The nanobody in this run covered a mostly helical face of a response regulator from a Chloroflexota bacterium. Exposed hydrophobic side chains and a short loop lay in the middle of that surface, with acidic residues around the rim.

Target sequence, possibly one domain of the protein: MRRILLVEDDAEAVRMLGYALRENGYEVAEAATGHLALAQVARRDPDLILLDLFLSGGMNGGEFLAQYRRAGGRAKVIVISGAARADPIARDLVVDEFVGKPFDLERLLESVRRFAYG

Starting nanobody: QVQLVESGGGLVQAGGSLRLSCAASGRTSSILTMGWFRQAPGKEREFVAAILRFGDTTYYADSVKGRFTISRDNAKNTVYLQMNSLKPEDTAVYYCAADTIYSGEDTYDNPNYWGQGTQVTVSS

This is the structural model for those sequences.
């Protein structure tokens, strides 16, 4: 079973995405802040991270990713952007895919399958 | 790629009841919301009811509140519309709809998948 870390501070988004991912056969861990995400990856490294760059709680998604990679983290990363287009800070990140909001969940699930197993 | 097939339409006298069904197939795990719209002759298609795939939240147009009930059976990937106390103004083609688009806002009235429609006719 592939493991996904969902890093997202919107509780409704987490509930909906978490349910959809679990229904598609993934084990899902959830983190509402960058600090909680770091704690999660320290316990168990995931196969894939779904990462919102614009997080509340003092650490944005880019800062989380930088720290994760510096600590040797090697999970695949799909970034989910909350704005109509990617923030310039996101352009310097080395990630496997960017997905803008709004997004088609069908398309996101296709990308998850590609990077969780590929 | 989601397919939606409606059933249960027909002719009914005012004050009567009908139950519409909509079976979803294909990539149903991508569905966030399912619901019903209707279109009377010469009018624009209008929202009737919606239900979230993940949870118990339902939404209704004011014109049908208290008379119509939307429900789901996730094991069958099916939603139902129980229509009670029908009025001639409920006469329309009823369309099942599904939304797989996540926007972070409540957009249940702009779905991206549609059924073929089922006719409901309420005679006075």
């Amino acid at each position: 079973m592939r493991r996904i870390l969902l890093v997202e501070d919107d509780a409704e988004a987490v509930r909906m995405l978490g349910y959809a991912l679990r229904e598609n056969g993934y084990e899902v861990a959830e983190a509402a802040t960058g600090h909680l995400a770091l704690a999660q990856v320290a316990r168990r490294d995931p196969d894939l991270i779904l990462l919102d760059l614009f997080l509340s709680g003092g650490m944005n998604g880019g800062e989380f990713l930088a720290q994760y990679r510096r600590a040797g983290g090697r999970a695949k990363v799909i970034v989910i952007s909350g704005a109509a287009r990617a923030d310039p800070i996101a352009r310097d990140l080395v990630v496997d895919e960017f997905v803008g909001k709004p997004f088609d969940l069908e398309r996101l699930l296709e990308s998850v399958r590609r990077f969780a197993y590929g | 790629q989601v397919q939606l097939v409606e059933s249960g339409g027909g002719l009914v006298q005012a004050g009567g009841s009908l139950r519409l069904s909509c079976a979803a197939s294909g990539r149903t795990s991508s569905i966030l919301t399912m619901g019903w719209f209707r279109q009377a002759p010469g009018k624009e298609r209008e929202f009737v009811a919606a239900i979230l795939r993940f949870g118990d939240t339902t939404y209704y147009a004011d014109s049908v509140k208290g008379r119509f009930t939307i429900s789901r059976d996730n094991a069958k990937n099916t939603v139902y519309l129980q229509m009670n106390s029908l009025k001639p103004e409920d006469t329309a083609v009823y369309y099942c709809a599904a939304d797989t688009i996540y926007s972070g806002e409540d957009t249940y009235d702009n779905p991206n998948y549609w059924g073929q429609g089922t006719q409901v006719t309420v005679s006075s």

Numbering is sequential along each chain, without an antibody scheme. Every structure and binding outcome here came from computation, not from experiment.

At the start, the nanobody's CDR1 reached from target N24 to E106 and E110, CDR2 lay against the helix carrying target M16, Y19 and E23, and CDR3 ran along target F103 to L105. In each round, a script made edits to the reference, meaning the best nanobody so far, and the variant was compared with it.

## Round 1: F54Y and I101P

F54 in CDR2 rested on target M16, Y19 and A20, and I101 in CDR3 on target F103 and D104. With both edited, predicted affinity fell sharply, and no reliable binding mode emerged. Proline may have distorted CDR3 between residues that hydrogen-bonded to the target backbone, though the edits were not separated.

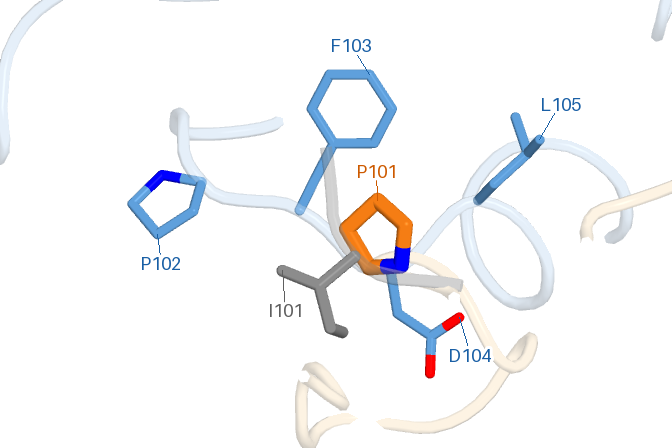
I101P overlaid on the earlier pose near target F103 and D104, with the old side chain gray, the new one orange and target residues blue. Here and below, any dashes link polar atoms that lie close in one sampled model; the text goes by what most predictions agree on, which may be fewer bonds.

## Round 2: S30D and T100V

S30 in CDR1 touched target L105 and E106. T100 in CDR3 hydrogen-bonded to target D104 and, backbone to backbone, to L105. The variant underperformed badly in silico and could not be placed with confidence. Aspartate might have repelled target E106, while valine lacks threonine's hydroxyl.

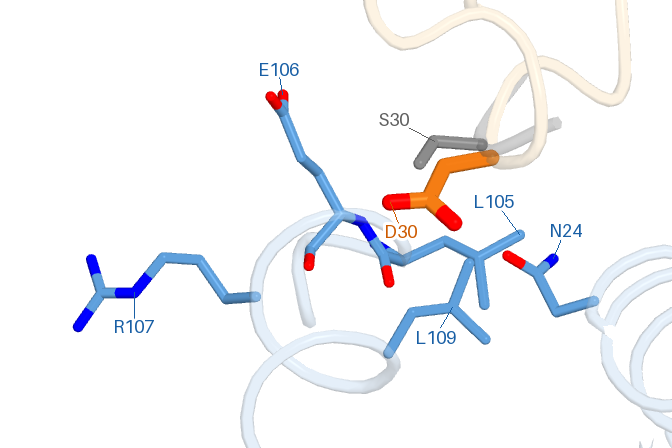
S30D overlaid on the earlier pose near target L105 and E106.

## Round 3: Y113F

Y113 in CDR3 formed a hydrogen bond with target E106. The modelled interaction got weaker, and the pose became uncertain. Since only a hydroxyl was removed, that bond probably helped hold the nanobody at the acidic rim.

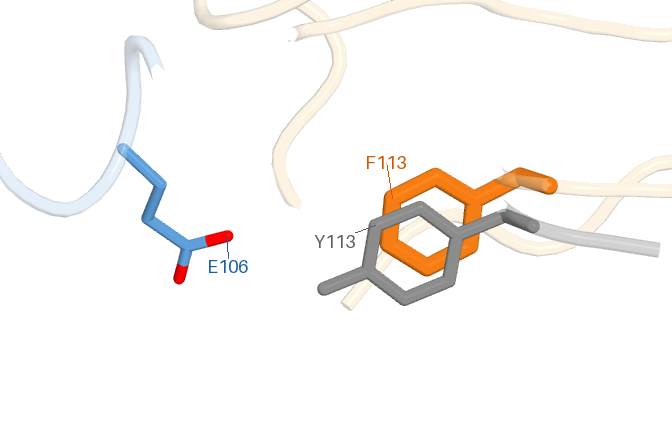
Y113F beside target E106.

## Round 4: S29T

S29 in CDR1 hydrogen-bonded to target N24. Predicted affinity was essentially unchanged. Threonine kept the bond and added contact with target E23, apparently too little to matter here. The starting design remained the reference.

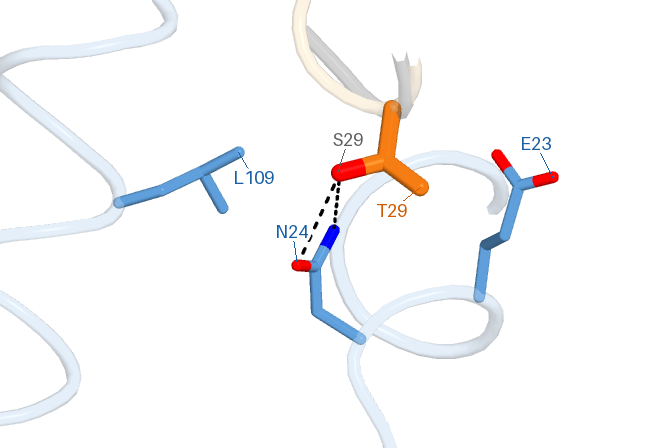
S29T beside target E23 and N24.

## Round 5: S29M and Y102F

These edits replaced S29, the partner of target N24, and Y102 in CDR3, which lay against target A13, M16, K101 and F103 and bonded to the F103 backbone. The pair underperformed in silico.

F102 kept those contacts and reached target L17. M29 touched target E23 but lost the N24 bond, while nanobody R53 lost its salt bridge to target E23 and nanobody R27 left target E110. The polar losses may have outweighed the extra packing.

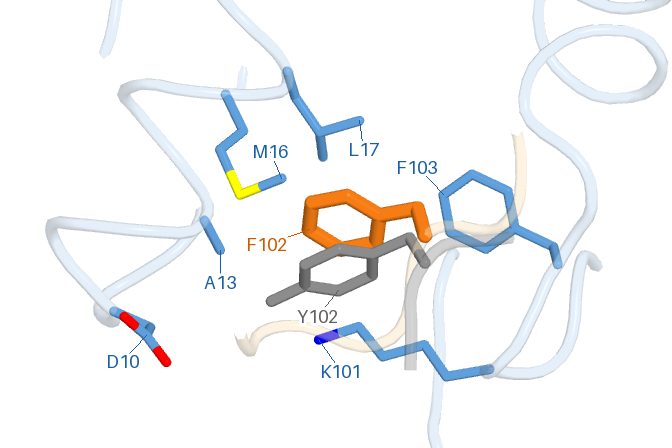
Y102F among target A13, M16, L17, K101 and F103.

## Round 6: S29V and T100R

S29 and T100 supplied hydrogen bonds to target N24 and D104, respectively. Replacing them made the modelled interaction much weaker, with no trustworthy pose. Valine has no hydroxyl to offer, and arginine, despite a charge complementary to target D104, may have been too long for the space.

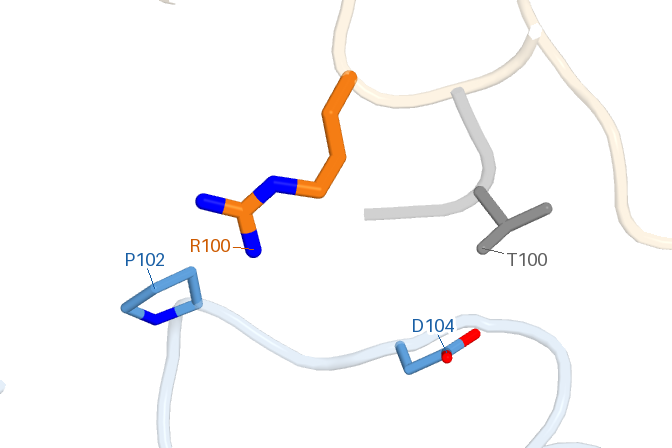
T100R overlaid on the earlier pose near target P102 and D104.

## Round 7: T100G and Y113F

T100 and Y113 held the neighbouring target acids D104 and E106. Predicted affinity fell steeply, and the complex was poorly defined. Y113F alone had cost less, suggesting that glycine added damage by removing another hydroxyl or loosening CDR3.

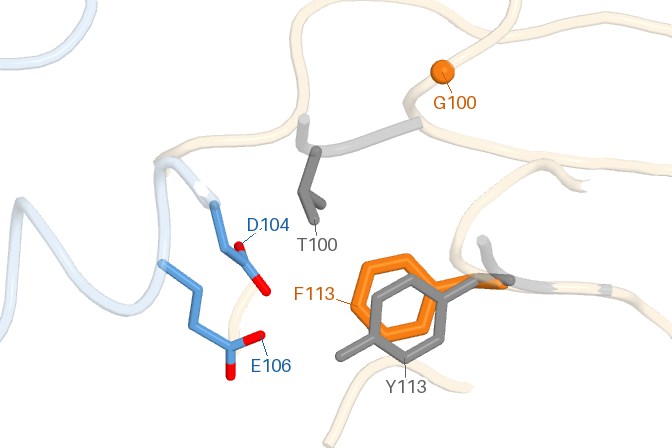
T100G and Y113F overlaid on the earlier pose near target D104 and E106.

## Round 8: S30K and R53T

S30 sat against target L105 and E106, and R53 in CDR2 formed a salt bridge with target E23. In silico, the variant underperformed by a wide margin and found no convincing pose. Threonine could not replace the salt bridge, and lysine may have crowded the site that serine had occupied.

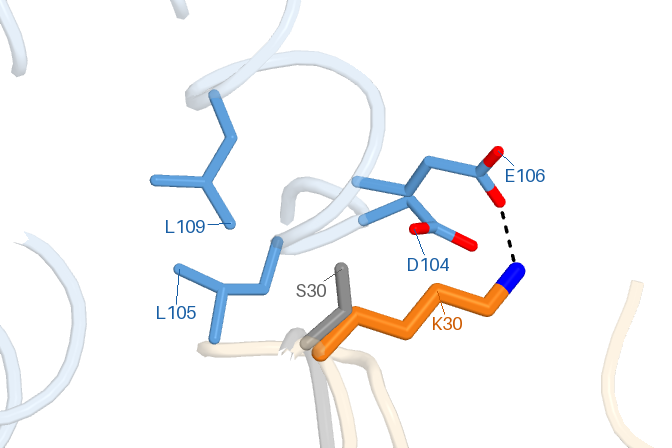
S30K near target D104, L105, E106 and L109.

## Round 9: S103F

The nanobody's S103, in CDR3, only grazed target P102. With phenylalanine there, the modelled interaction got far weaker and its geometry was unreliable. So faint a contact does not explain the loss; perhaps the ring did not fit or changed the loop's shape.

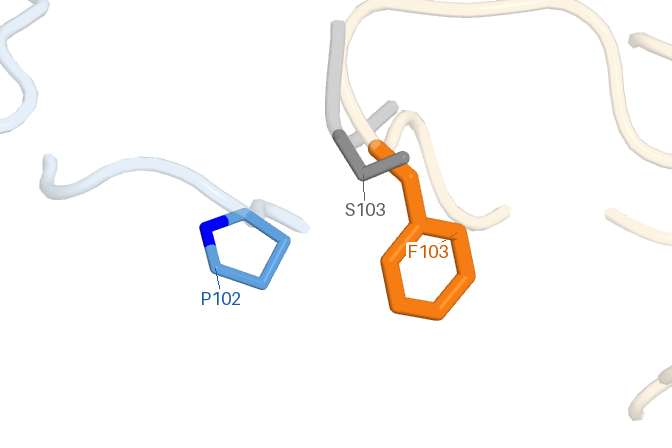
Nanobody S103F beside target P102.

## Round 10: S30Y and T100I

Both edits enlarged small residues, S30 next to target L105 and E106, and T100 bonded to target D104 and L105. A large fall in predicted affinity followed, again without a dependable pose. Crowding or the missing threonine hydroxyl could have been responsible.

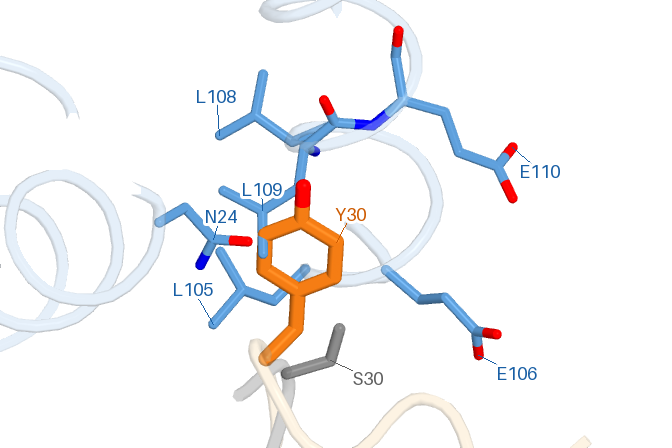
S30Y overlaid on the earlier pose near target L105, E106 and L109.

## Round 11: L32I and F54E

L32 in CDR1 lay on target M16 and L105, and F54 on target M16, Y19 and A20. This pair greatly outperformed the reference in silico and replaced it.

I32 kept the same hydrophobic partners. E54 lay against target R15 and Y19, forming a salt bridge with R15, and nanobody framework residue N74 gained a hydrogen bond to target Y19. The new polar contacts plausibly helped, although this round could not divide the credit between the edits.

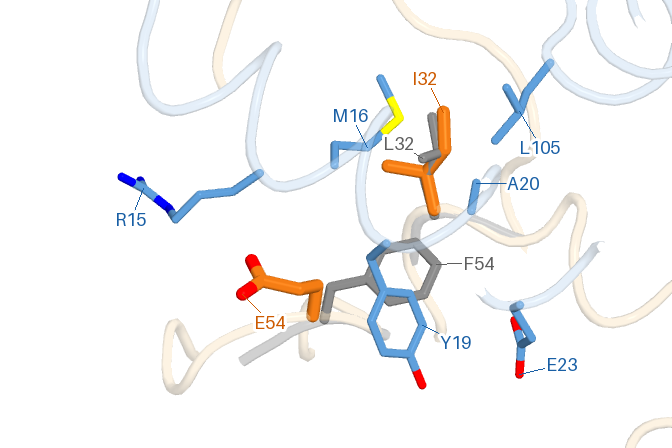
F54E and L32I near target R15, M16, Y19 and L105.

## Round 12: I32F and I101S

I32 covered target M16 and L105, while I101 lay along target F103 and D104. The modelled interaction got much weaker, leaving no credible pose. A ring may have overfilled the first site, or serine left the second underpacked.

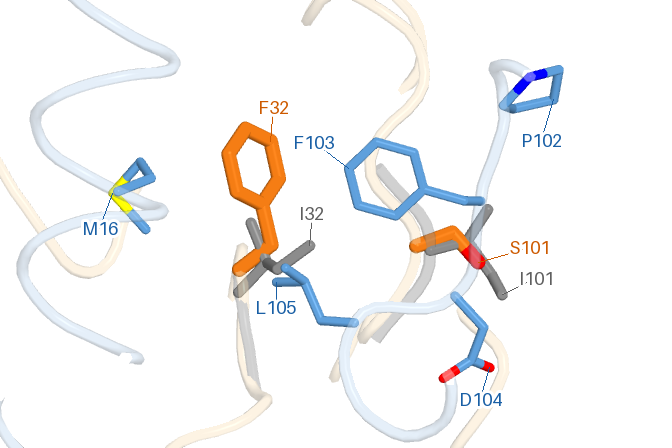
I32F and I101S near target M16, F103, D104 and L105.

## Round 13: S29T and I101L

In this reference, S29 touched target E23 as well as bonding to N24, and I101 contacted target F103 and D104. Predicted affinity fell. T29 preserved serine's contacts, whereas L101 touched only target D104. Leucine branches farther from the backbone than isoleucine and may have suited this stretch of CDR3 less well.

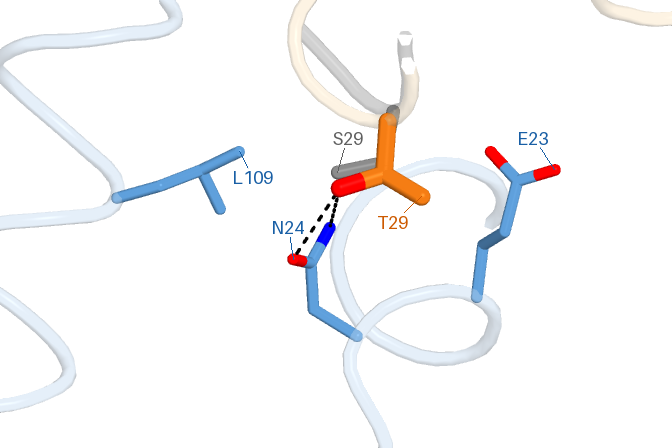
S29T near target E23, N24 and L109.

## Round 14: R27L and S30P

R27 in CDR1 lay against target E106 and E110, with a salt bridge to E106, and S30 also touched E106. The variant underperformed heavily in silico.

The pose shifted, carrying P30 over to target Y19, A20 and E23, while L27 kept only nonionic contact with target E106. Nanobody S29 lost target E23 and N24, and the backbone of nanobody Q1 lost its bond to target E106. Removing the charge and constraining the loop probably unseated CDR1.

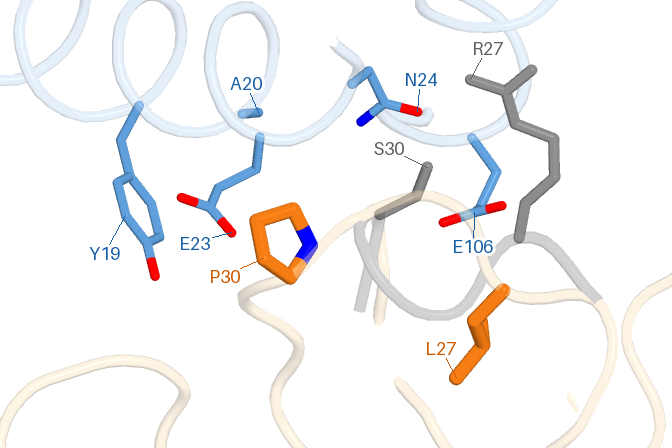
S30P and R27L near target Y19, A20, E23 and E106, with the old binder overlaid on the new pose.

## Round 15: E54F

E54 contacted target R15 and Y19 and was salt-bridged to R15. Restoring phenylalanine made the modelled interaction weaker. F54 lay on target M16 and Y19 without the salt bridge. Nanobody D106 also ceased to sit near the like-charged target E12, but any relief was insufficient. This single edit suggested that glutamate had contributed in round 11.

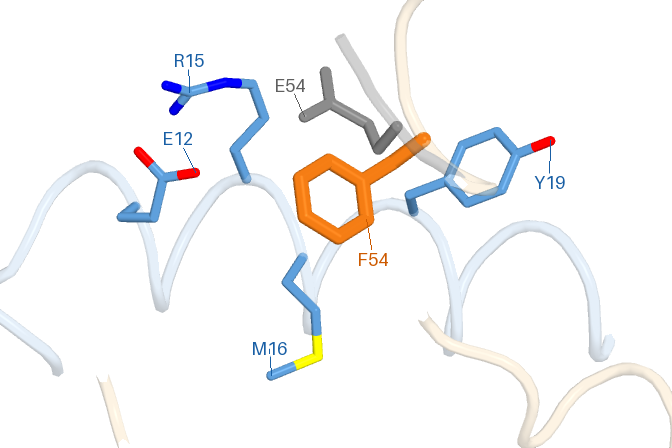
E54F near target E12, R15, M16 and Y19.

## Round 16: S29T

S29, still touching target E23 and bonded to N24, was edited alone in the I32 and E54 background. Predicted affinity rose, and T29 entered the reference.

Its partners were unchanged, so the contacts do not explain the gain; threonine's branch may have steadied the loop. The same edit had been neutral in round 4, showing that background mattered. The result also pointed to I101L as the liability in round 13.

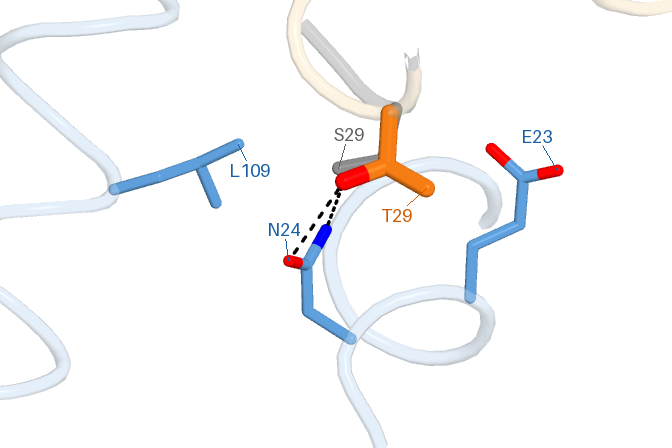
S29T alongside target E23, N24 and L109.

## Round 17: E54Y and Y102W

E54 held the salt bridge to target R15. Y102 lay against target A13, M16 and F103, with a backbone bond to F103. Together, the edits outperformed the reference in silico, and both were carried forward.

Y54 gave up the salt bridge but spread across target E12, R15, M16 and Y19 and hydrogen-bonded to E12. W102 kept tyrosine's contacts and also reached target E12. Broader coverage of the helix probably helped, though neither edit was tested alone. Tyrosine's success here also made proline the likelier culprit in round 1.

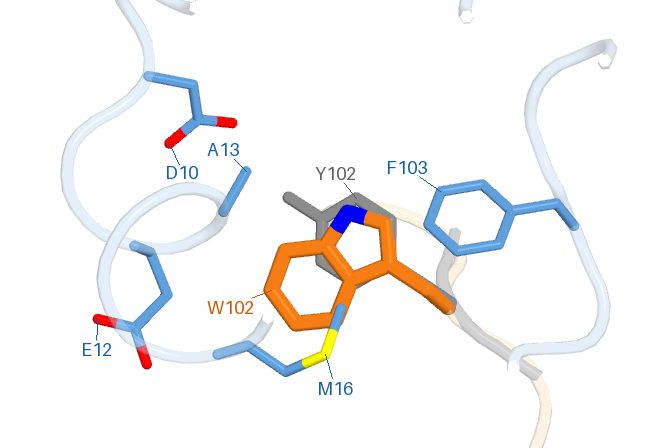
Y102W among target E12, A13, M16 and F103.

## Round 18: R27T and Y54F

R27 contacted target E106 and E110, its salt bridge now going to E110. Y54 lay along the target helix, bonded to E12. The modelled interaction got weaker, so the reference stood.

T27 hydrogen-bonded to target E106 but lost E110, and F54 retained only target M16 and Y19. Either lost polar link could have accounted for the decline.

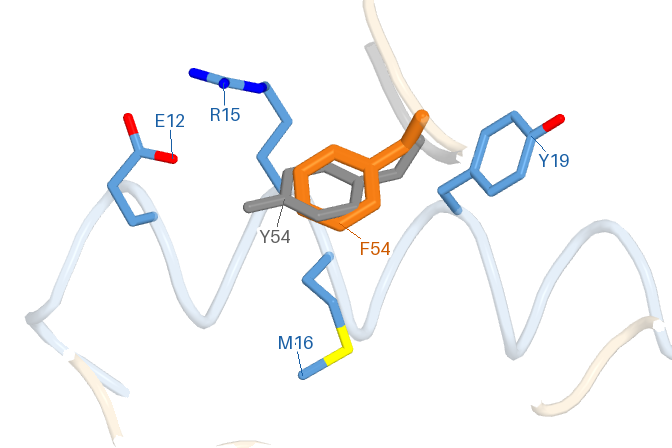
Y54F near target E12, R15, M16 and Y19.

## What the predictions favor

The best design came from round 17 and differed from the start by S29T, L32I, F54Y and Y102W. Its predicted affinity was far higher, and its interface was modelled with confidence.

Final nanobody: QVQLVESGGGLVQAGGSLRLSCAASGRTTSIITMGWFRQAPGKEREFVAAILRYGDTTYYADSVKGRFTISRDNAKNTVYLQMNSLKPEDTAVYYCAADTIWSGEDTYDNPNYWGQGTQVTVSS

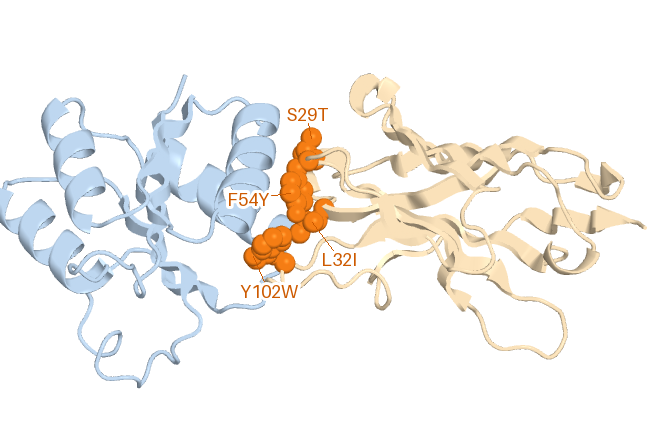
The final complex, with the target pale blue, the nanobody pale orange and side chains that differ from the start as orange spheres.

At the centre, the predictions favored hydrophobic cover for target A13, M16, F103 and L105, supplied by nanobody I32 and W102. Nanobody T100 and W102 also paired with the target backbone, and isoleucine was preferred to leucine between them, although I101 finally touched only target D104. At nanobody position 54, the best designs had a side chain with a polar tip, either glutamate reaching target R15 or tyrosine reaching target E12.

Around the rim, the predictions favored positive charges and hydroxyls: nanobody R27 for target E106 and E110, R53 for target E23, T29 for target N24, T100 for target D104 and Y113 for target E106. The nanobody framework added hydrogen bonds from Q1 to target E106 and from N74 to target Y19.

The computed results argued most directly against removing the nanobody's Y113 hydroxyl or putting a bulky ring at its position 103. Replacing nanobody S30, T100 or either arginine, or introducing proline into these loops, also looked best avoided, though that evidence came only from paired edits.